Engineer: An arginine on a loop of our target, a bacterial Lin0512 family protein, meets both aromatic and acidic side chains of a 90-residue minibinder.

The target is: MLKRYVIELGTGIDQHGQDPTAAAQRAVKDAISRSYLTGMKEILGLKDFNQMVVKVKVAVPYPDKVKTDEVLAPIPFGNKSLEVVEGGLVAEGMTMPELGDAGPEIIMANAAVTVWVEV

The starting binder is: GEKMEYEDKDKKITIYRDEKGNLVAKGEMKKYGVTVTIEAIREDDGLFYFSEAEVFVEKEIEKEDILEILRFAHAFARALADVIDFYNNR

Modelled complex:
């Protein structure tokens, strides 16, 4: 029976390029940055880590601009899926044309990475 | 250097600096006849690295306990990183 093992939550920002894909990817990377899955073989009896189901949900401004393959790239294994919804935050920052800023917007994304295992 | 220890009936955590100055947390947890040992290291790049989870199973694990043990071990690994951050920011 497939059961929810853990959920990891993360945030990501993009300050200069107003890039929702970058913000979303950083949110996913942040979500898993302190996650360590132990006992998969010894306790669960898992033979292949790709048998885990990894459901990723990302809320981000401008969700239709997100390159979904790039968002999942930080996750190294699992049967992965991605849902992208409108959300996150647009905040006002300082425009610094010398640093290549296209405008003052800072994009913030939120990610939830949920791992499911067969018990 | 400074060495910090925590221990209760289910958990033992030791925090110290290694020879390179990295903060290291070594943890041992016990639940339902399963012992798990985890080491977390915060390196100079600011990132956490987890190494060698030793798992000892004393007795056959009841099916209904499997997920609870896995979740406890996962939360414990996260706690090692959190404790390292606490001491790094003192």
């Amino acid at each position: 029976m497939l059961k929810r093992y853990v959920i990891e939550l993360g945030t990501g920002i993009d300050q200069h390029g107003q890039d929702p894909t970058a913000a979303a990817q950083r949110a996913v990377k942040d979500a898993i940055s302190r996650s360590y899955l132990t006992g998969m073989k010894e306790i669960l009896g898992l033979k292949d880590f790709n048998q885990m189901v990894v459901k990723v949900k990302v809320a981000v401004p401008y969700p239709d601009k997100v390159k979904t393959d790039e968002v999942l790239a930080p996750i190294p294994f699992g049967n992965k899926s991605l849902e992208v919804v409108e959300g996150g935050l647009v905040a006002e920052g300082m425009t610094m044309p010398e640093l290549g800023d296209a405008g003052p917007e800072i994009i913030m994304a939120n990610a939830a990475v949920t791992v499911w295992v067969e018990v | 250097g400074e060495k910090m220890e925590y221990e209760d009936k289910d958990k033992k955590i030791t925090i110290y600096r290694d020879e390179k100055g990295n903060l290291v947390a070594k943890g041992e947890m016990k639940k339902y006849g399963v012992t798990v040992t985890i080491e977390a290291i915060r390196e100079d790049d600011g990132l956490f690295y987890f190494s060698e989870a030793e798992v000892f199973v004393e007795k056959e694990i009841e099916k209904e306990d499997i997920l609870e043990i896995l979740r406890f071990a996962h939360a414990f690994a996260r706690a090692l990183a959190d404790v390292i951050d606490f001491y790094n920011n003192r």

Analyst: Every structure here is a computed model, and every binding outcome a prediction drawn from it. Each candidate makes swaps in the binder and is compared with the reference, the best design so far.

Engineer: Take V57P with L67M. Strand residue V57 grazes target E42, and helix residue L67 rests on target K3, Y5 and V119.

Analyst: The pair gives a large predicted loss. P57 reaches target I43 and M67 adds target V117, but binder I66 leaves target L44. Proline may distort the strand, though neither swap is isolated.

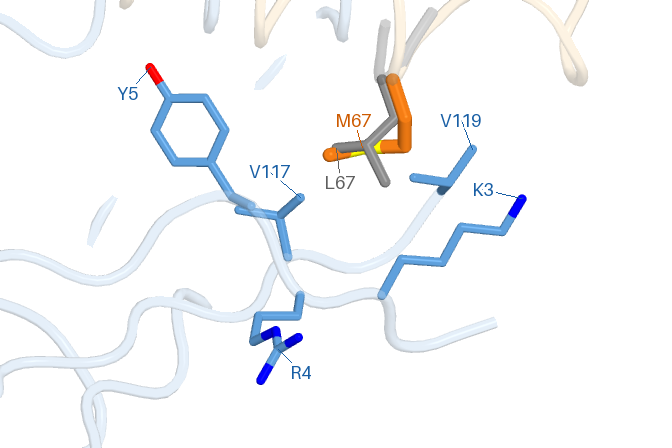
L67M beside target K3, Y5, V117 and V119, with the old side chain gray, the new one orange and target residues blue. Only one of the repeated predictions is pictured each time, with dashes for its possible hydrogen bonds; the text counts only contacts that most of the models share.

Engineer: What about I61Y with R71F? Loop residue I61 touches target I43, while helix residue R71 lies against target Y5 and hydrogen-bonds to the target backbone at R4 and Y5.

Analyst: A large loss is predicted. The binder cannot be placed reliably, so contacts offer no explanation.

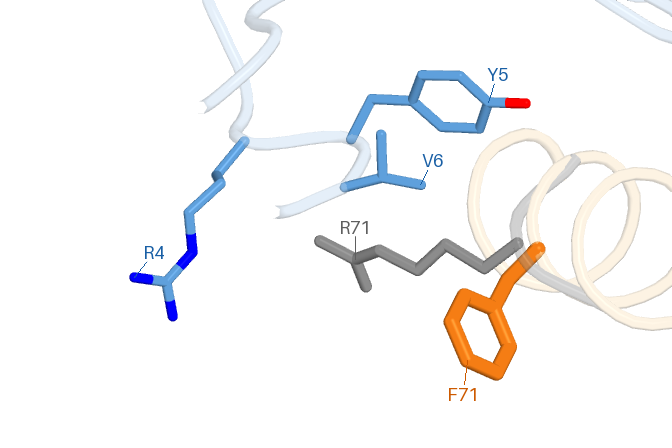
R71F near target R4, Y5 and V6.

Engineer: E58D shortens a loop residue with no lasting hold on the target.

Analyst: That is a predicted loss. D58 also stays clear, and binder I66 loses target I43. The local contacts don't explain it.

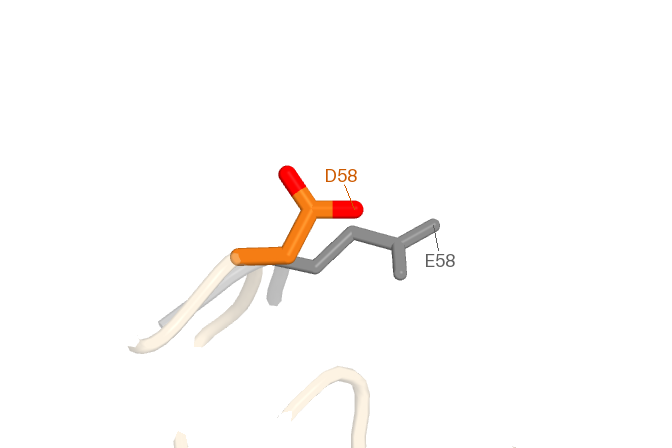
E58D, with no target residue close enough to draw.

Engineer: And L70F? In the helix, L70 sits among target Y5, G39, M40, I43 and L44, with a backbone hydrogen bond to Y5.

Analyst: The predicted loss is large, and the binder's placement becomes uncertain. A rigid ring may not fit this hydrophobic pocket.

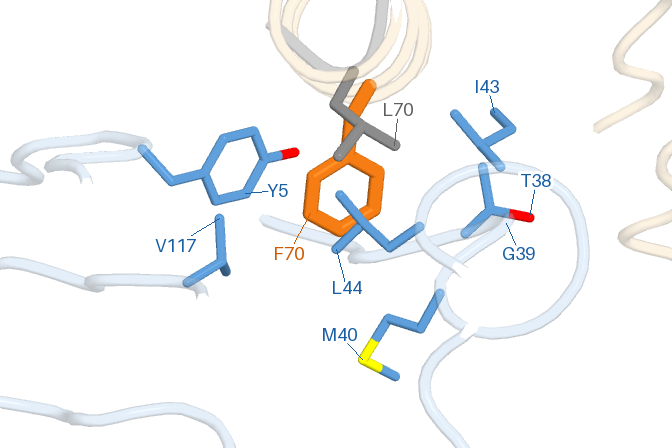
L70F among target Y5, G39, M40, I43 and L44.

Engineer: K63E reverses a charge where the helix touches target V119.

Analyst: It brings a predicted loss. E63 only brushes that valine, and binder I66 loses target I43. Lysine's longer hydrocarbon stem probably covers the valine better.

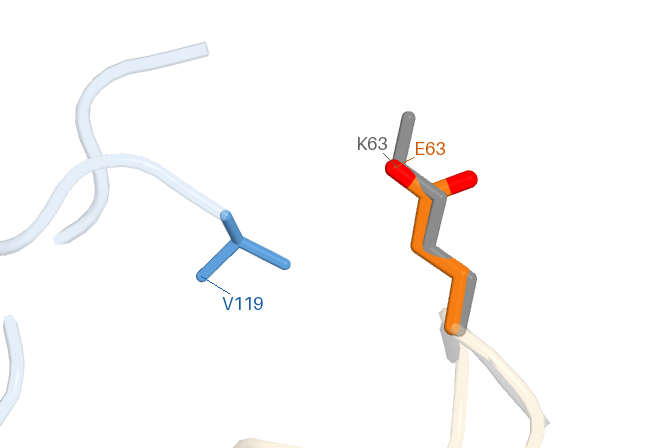
K63E beside target V119.

Engineer: Suppose R71F, at the arginine bonded to the target backbone, comes with A81V. Helix residue A81 hardly reaches target R34.

Analyst: Together they make a predicted loss. F71 still touches target Y5 and V81 meets target Y36, but the arginine's hydrogen bonds vanish and binder L67 leaves Y5. Those missing bonds plausibly contribute.

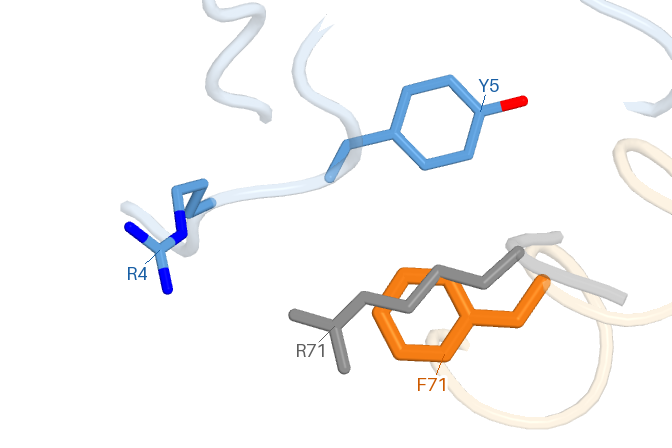
R71F with target R4 and Y5.

Engineer: What does A81M do alone, at that alanine near target R34?

Analyst: The prediction is a loss. M81 gains a backbone hydrogen bond to that arginine and touches target Y36, yet binder I66 loses target I43. Extra bulk here may shift the helix.

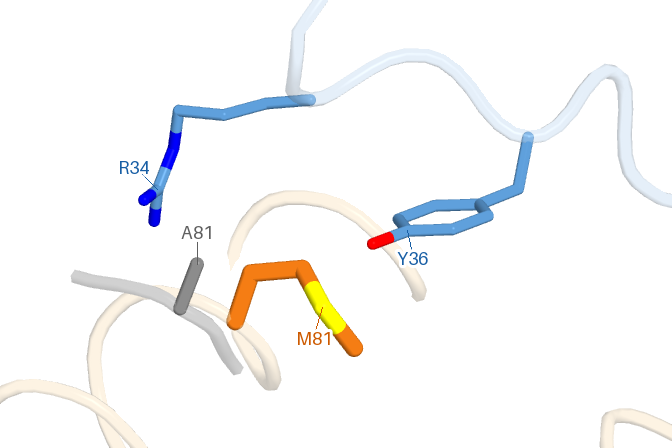
A81M with target R34 and Y36.

Engineer: Consider F48W with R78K. Strand residue F48 and helix residue R78 both lean on target R34, despite R78's like charge, and R78 forms a salt bridge with target E8.

Analyst: This candidate shows a predicted loss. K78 keeps the bridge but leaves target R34, which W48 only skims. Lost packing may outweigh any relief from repulsion.

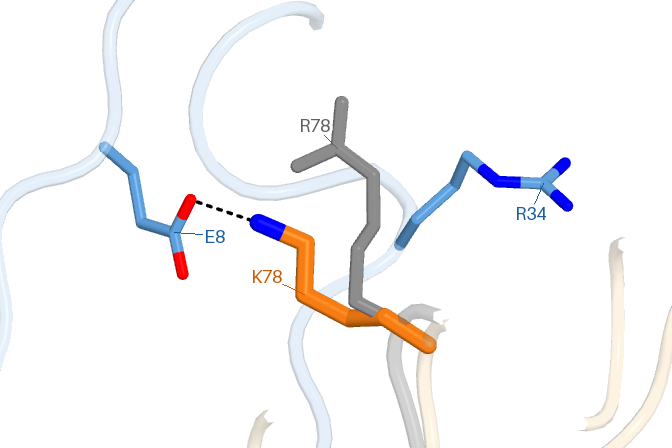
R78K with target E8 and R34.

Engineer: I66L moves a branch on a helix residue touching target I43, L44 and V119.

Analyst: A large predicted loss follows. L66 misses target L44, and binder I61 comes off target I43. Branching close to the backbone seems to suit this spot.

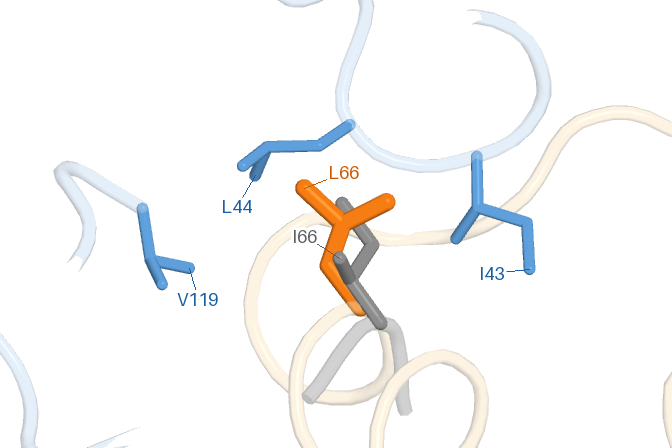
I66L near target I43, L44 and V119.

Engineer: How about I66V, against that same patch, plus F50G? Strand residue F50 covers target R34 and Y36.

Analyst: They yield a predicted loss. V66 keeps the isoleucine's partners, whereas G50 holds nothing steadily, so the missing ring is the likelier cause.

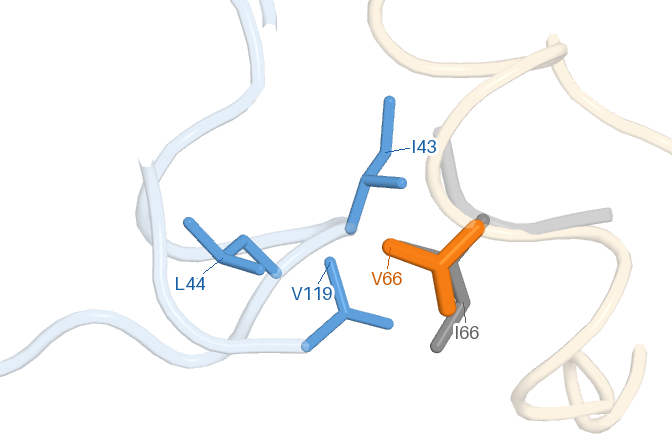
I66V near target I43, L44 and V119.

Engineer: A73Y comes with R78H, both in the helix. A73 scarcely meets target T38, and R78 pairs with target E8 beside target R34.

Analyst: That is a predicted gain, and this candidate becomes the reference. Y73 rests on target T38, while H78 hydrogen-bonds to target E8 and stays against target R34. Binder F48 and A53 gain backbone hydrogen bonds to target S33 and Y36, respectively. Fuller packing and less repulsion may both help, but the credit can't be divided.

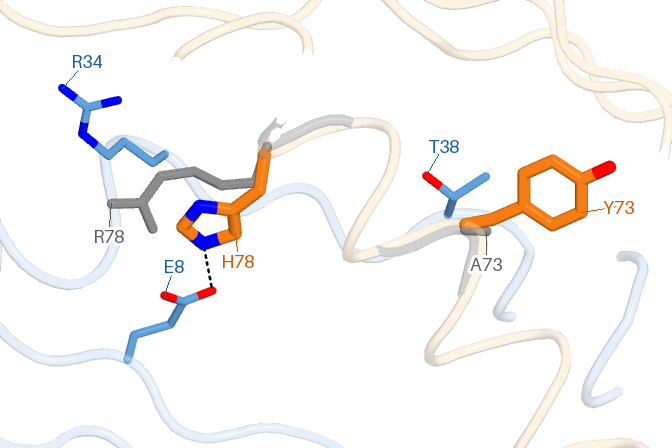
R78H and A73Y with target E8, R34 and T38.

Engineer: And H74R? Helix residue H74 touches target Y5 and V6 and hydrogen-bonds to target E8 and S35.

Analyst: The models predict a large loss. R74 forms a salt bridge with target E8 but drops the S35 bond, and the new hydrogen bonds of binder F48, A53 and H78 disappear. Arginine is probably too long for this polar site.

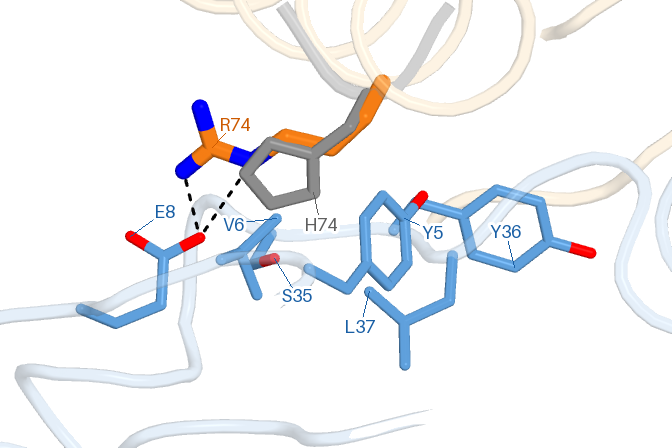
H74R among target Y5, V6, E8 and S35.

Engineer: I38N makes a strand residue polar where it lies against target Y36.

Analyst: A gain is predicted, so I38N joins the reference. N38 has little contact with that tyrosine, but binder A77 now meets it again, and binder Y73 gains a backbone hydrogen bond to target T38. Perhaps the target loop has more room to settle against the helix.

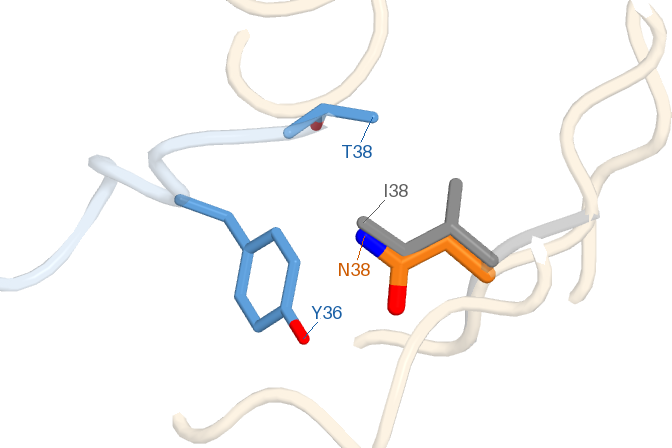
I38N with target Y36 and T38.

Engineer: Take F48H with L70A. F48 holds target S33 and R34, and L70 fills the hydrophobic pocket.

Analyst: The result is a large predicted loss. H48 only grazes its partners, A70 retains just target Y5 and L44, and binder A53 releases target Y36. Both patches seem to loosen, so either swap could be responsible.

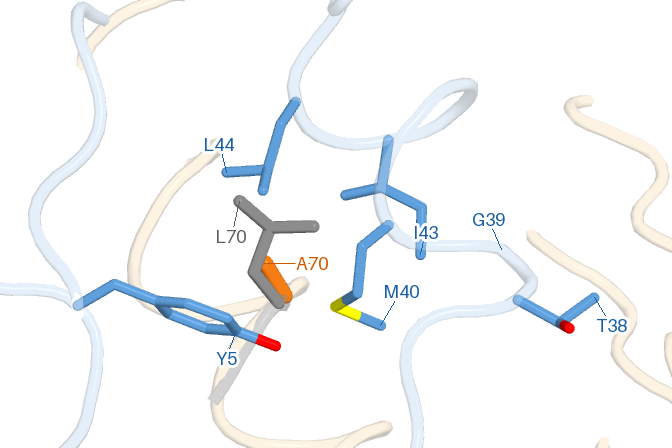
L70A among target Y5, G39, M40, I43 and L44.

Engineer: I69L alters a helix residue resting on target I43.

Analyst: It registers as a predicted loss. L69 keeps that contact, but the bond from binder Y73 to target T38 goes, possibly through a small shift in packing.

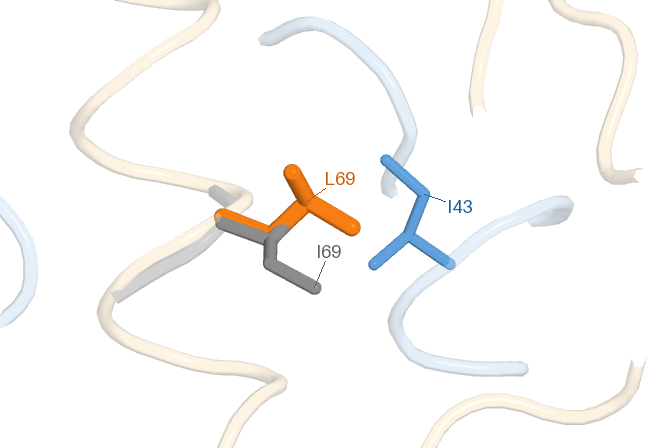
I69L beside target I43.

Engineer: What about F48A alone, removing the ring beside target S33 and R34?

Analyst: A loss is predicted there. A48 gives up the backbone bond to target S33 and the contact with R34, and binder Y73 and A77 lose their recent additions. The ring likely steadies this target loop.

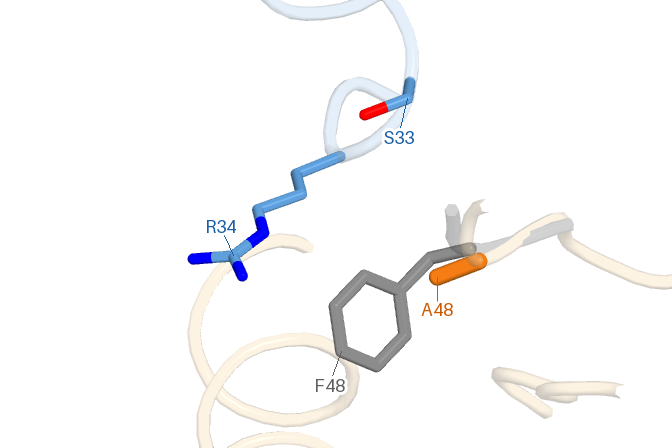
F48A with target S33 and R34.

Engineer: L70V shortens the leucine in the pocket beside target Y5.

Analyst: That carries a large predicted loss. V70 keeps the backbone bond but no longer reaches target G39 or L44. Alongside the phenylalanine and alanine candidates, this suggests a pocket sized for leucine.

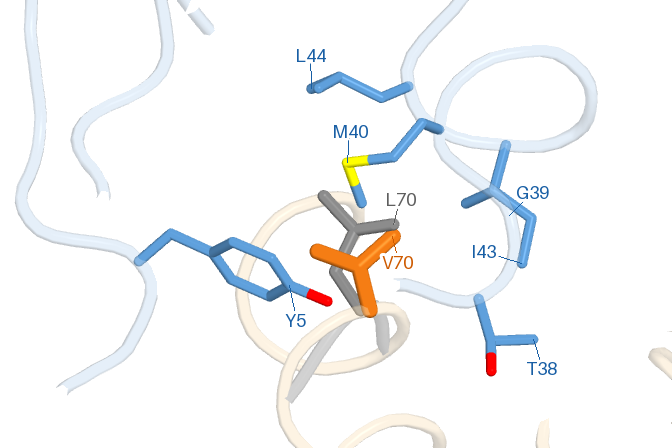
L70V among target Y5, G39, M40, I43 and L44.

Engineer: D82L replaces a helix aspartate that forms a salt bridge with target R34.

Analyst: It comes out as a predicted loss. L82 finds no stable partner, and binder H78 lets go of target E8. The bridge may help seat this part of the helix.

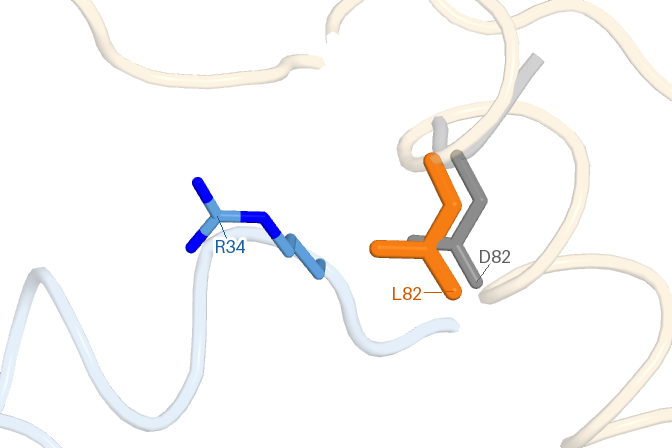
D82L near target R34.

Engineer: And H74N with D82E? H74 bonds to target E8 and S35, and D82 pairs with target R34.

Analyst: Predicted binding is about unchanged, so the reference stays. N74 keeps target Y5, V6 and S35, trading the E8 bond for one to the backbone of target Y36, while E82 barely reaches target R34. One swap might offset the other.

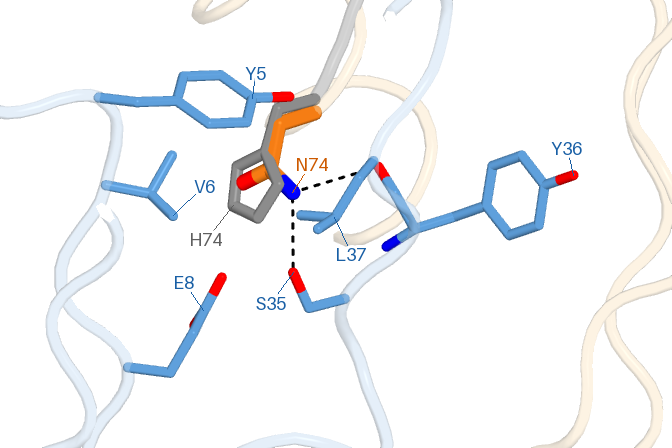
H74N among target Y5, V6, E8, S35 and Y36.

Engineer: Which design is best overall?

Analyst: The one carrying I38N, A73Y and R78H, a large predicted gain over the start, with a confidently modelled interface: GEKMEYEDKDKKITIYRDEKGNLVAKGEMKKYGVTVTNEAIREDDGLFYFSEAEVFVEKEIEKEDILEILRFYHAFAHALADVIDFYNNR

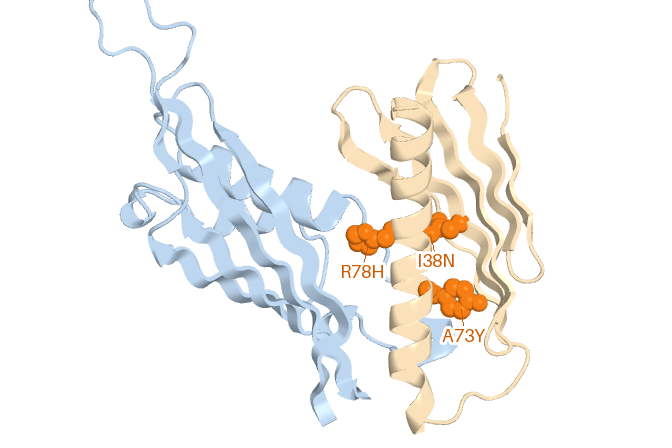
The final complex, with the target pale blue, the binder pale orange and side chains that differ from the start as orange spheres.

Engineer: So what does this target want from a binder?

Analyst: The predictions favor closely fitted aliphatic side chains on the patch around target Y5, I43, L44 and V119: leucine at binder position 70 and isoleucine at 66 and 69, flanked by binder K63 and by R71 bonding to the target backbone.

Along the target loop from S33 to T38, they favor phenylalanine at binder 48 and probably 50, asparagine over isoleucine at 38, and tyrosine at 73 together with histidine at 78. Binder 74 appears to need a compact polar side chain that reaches target S35. Binder D82 and D85 pair with target R34, although D85 is never varied.

They disfavor resizing binder L70, moving the branch at 66 or 69, arginine at 74, extra bulk at 81 and leucine at 82. An added contact can still come with a predicted loss when contacts elsewhere give way.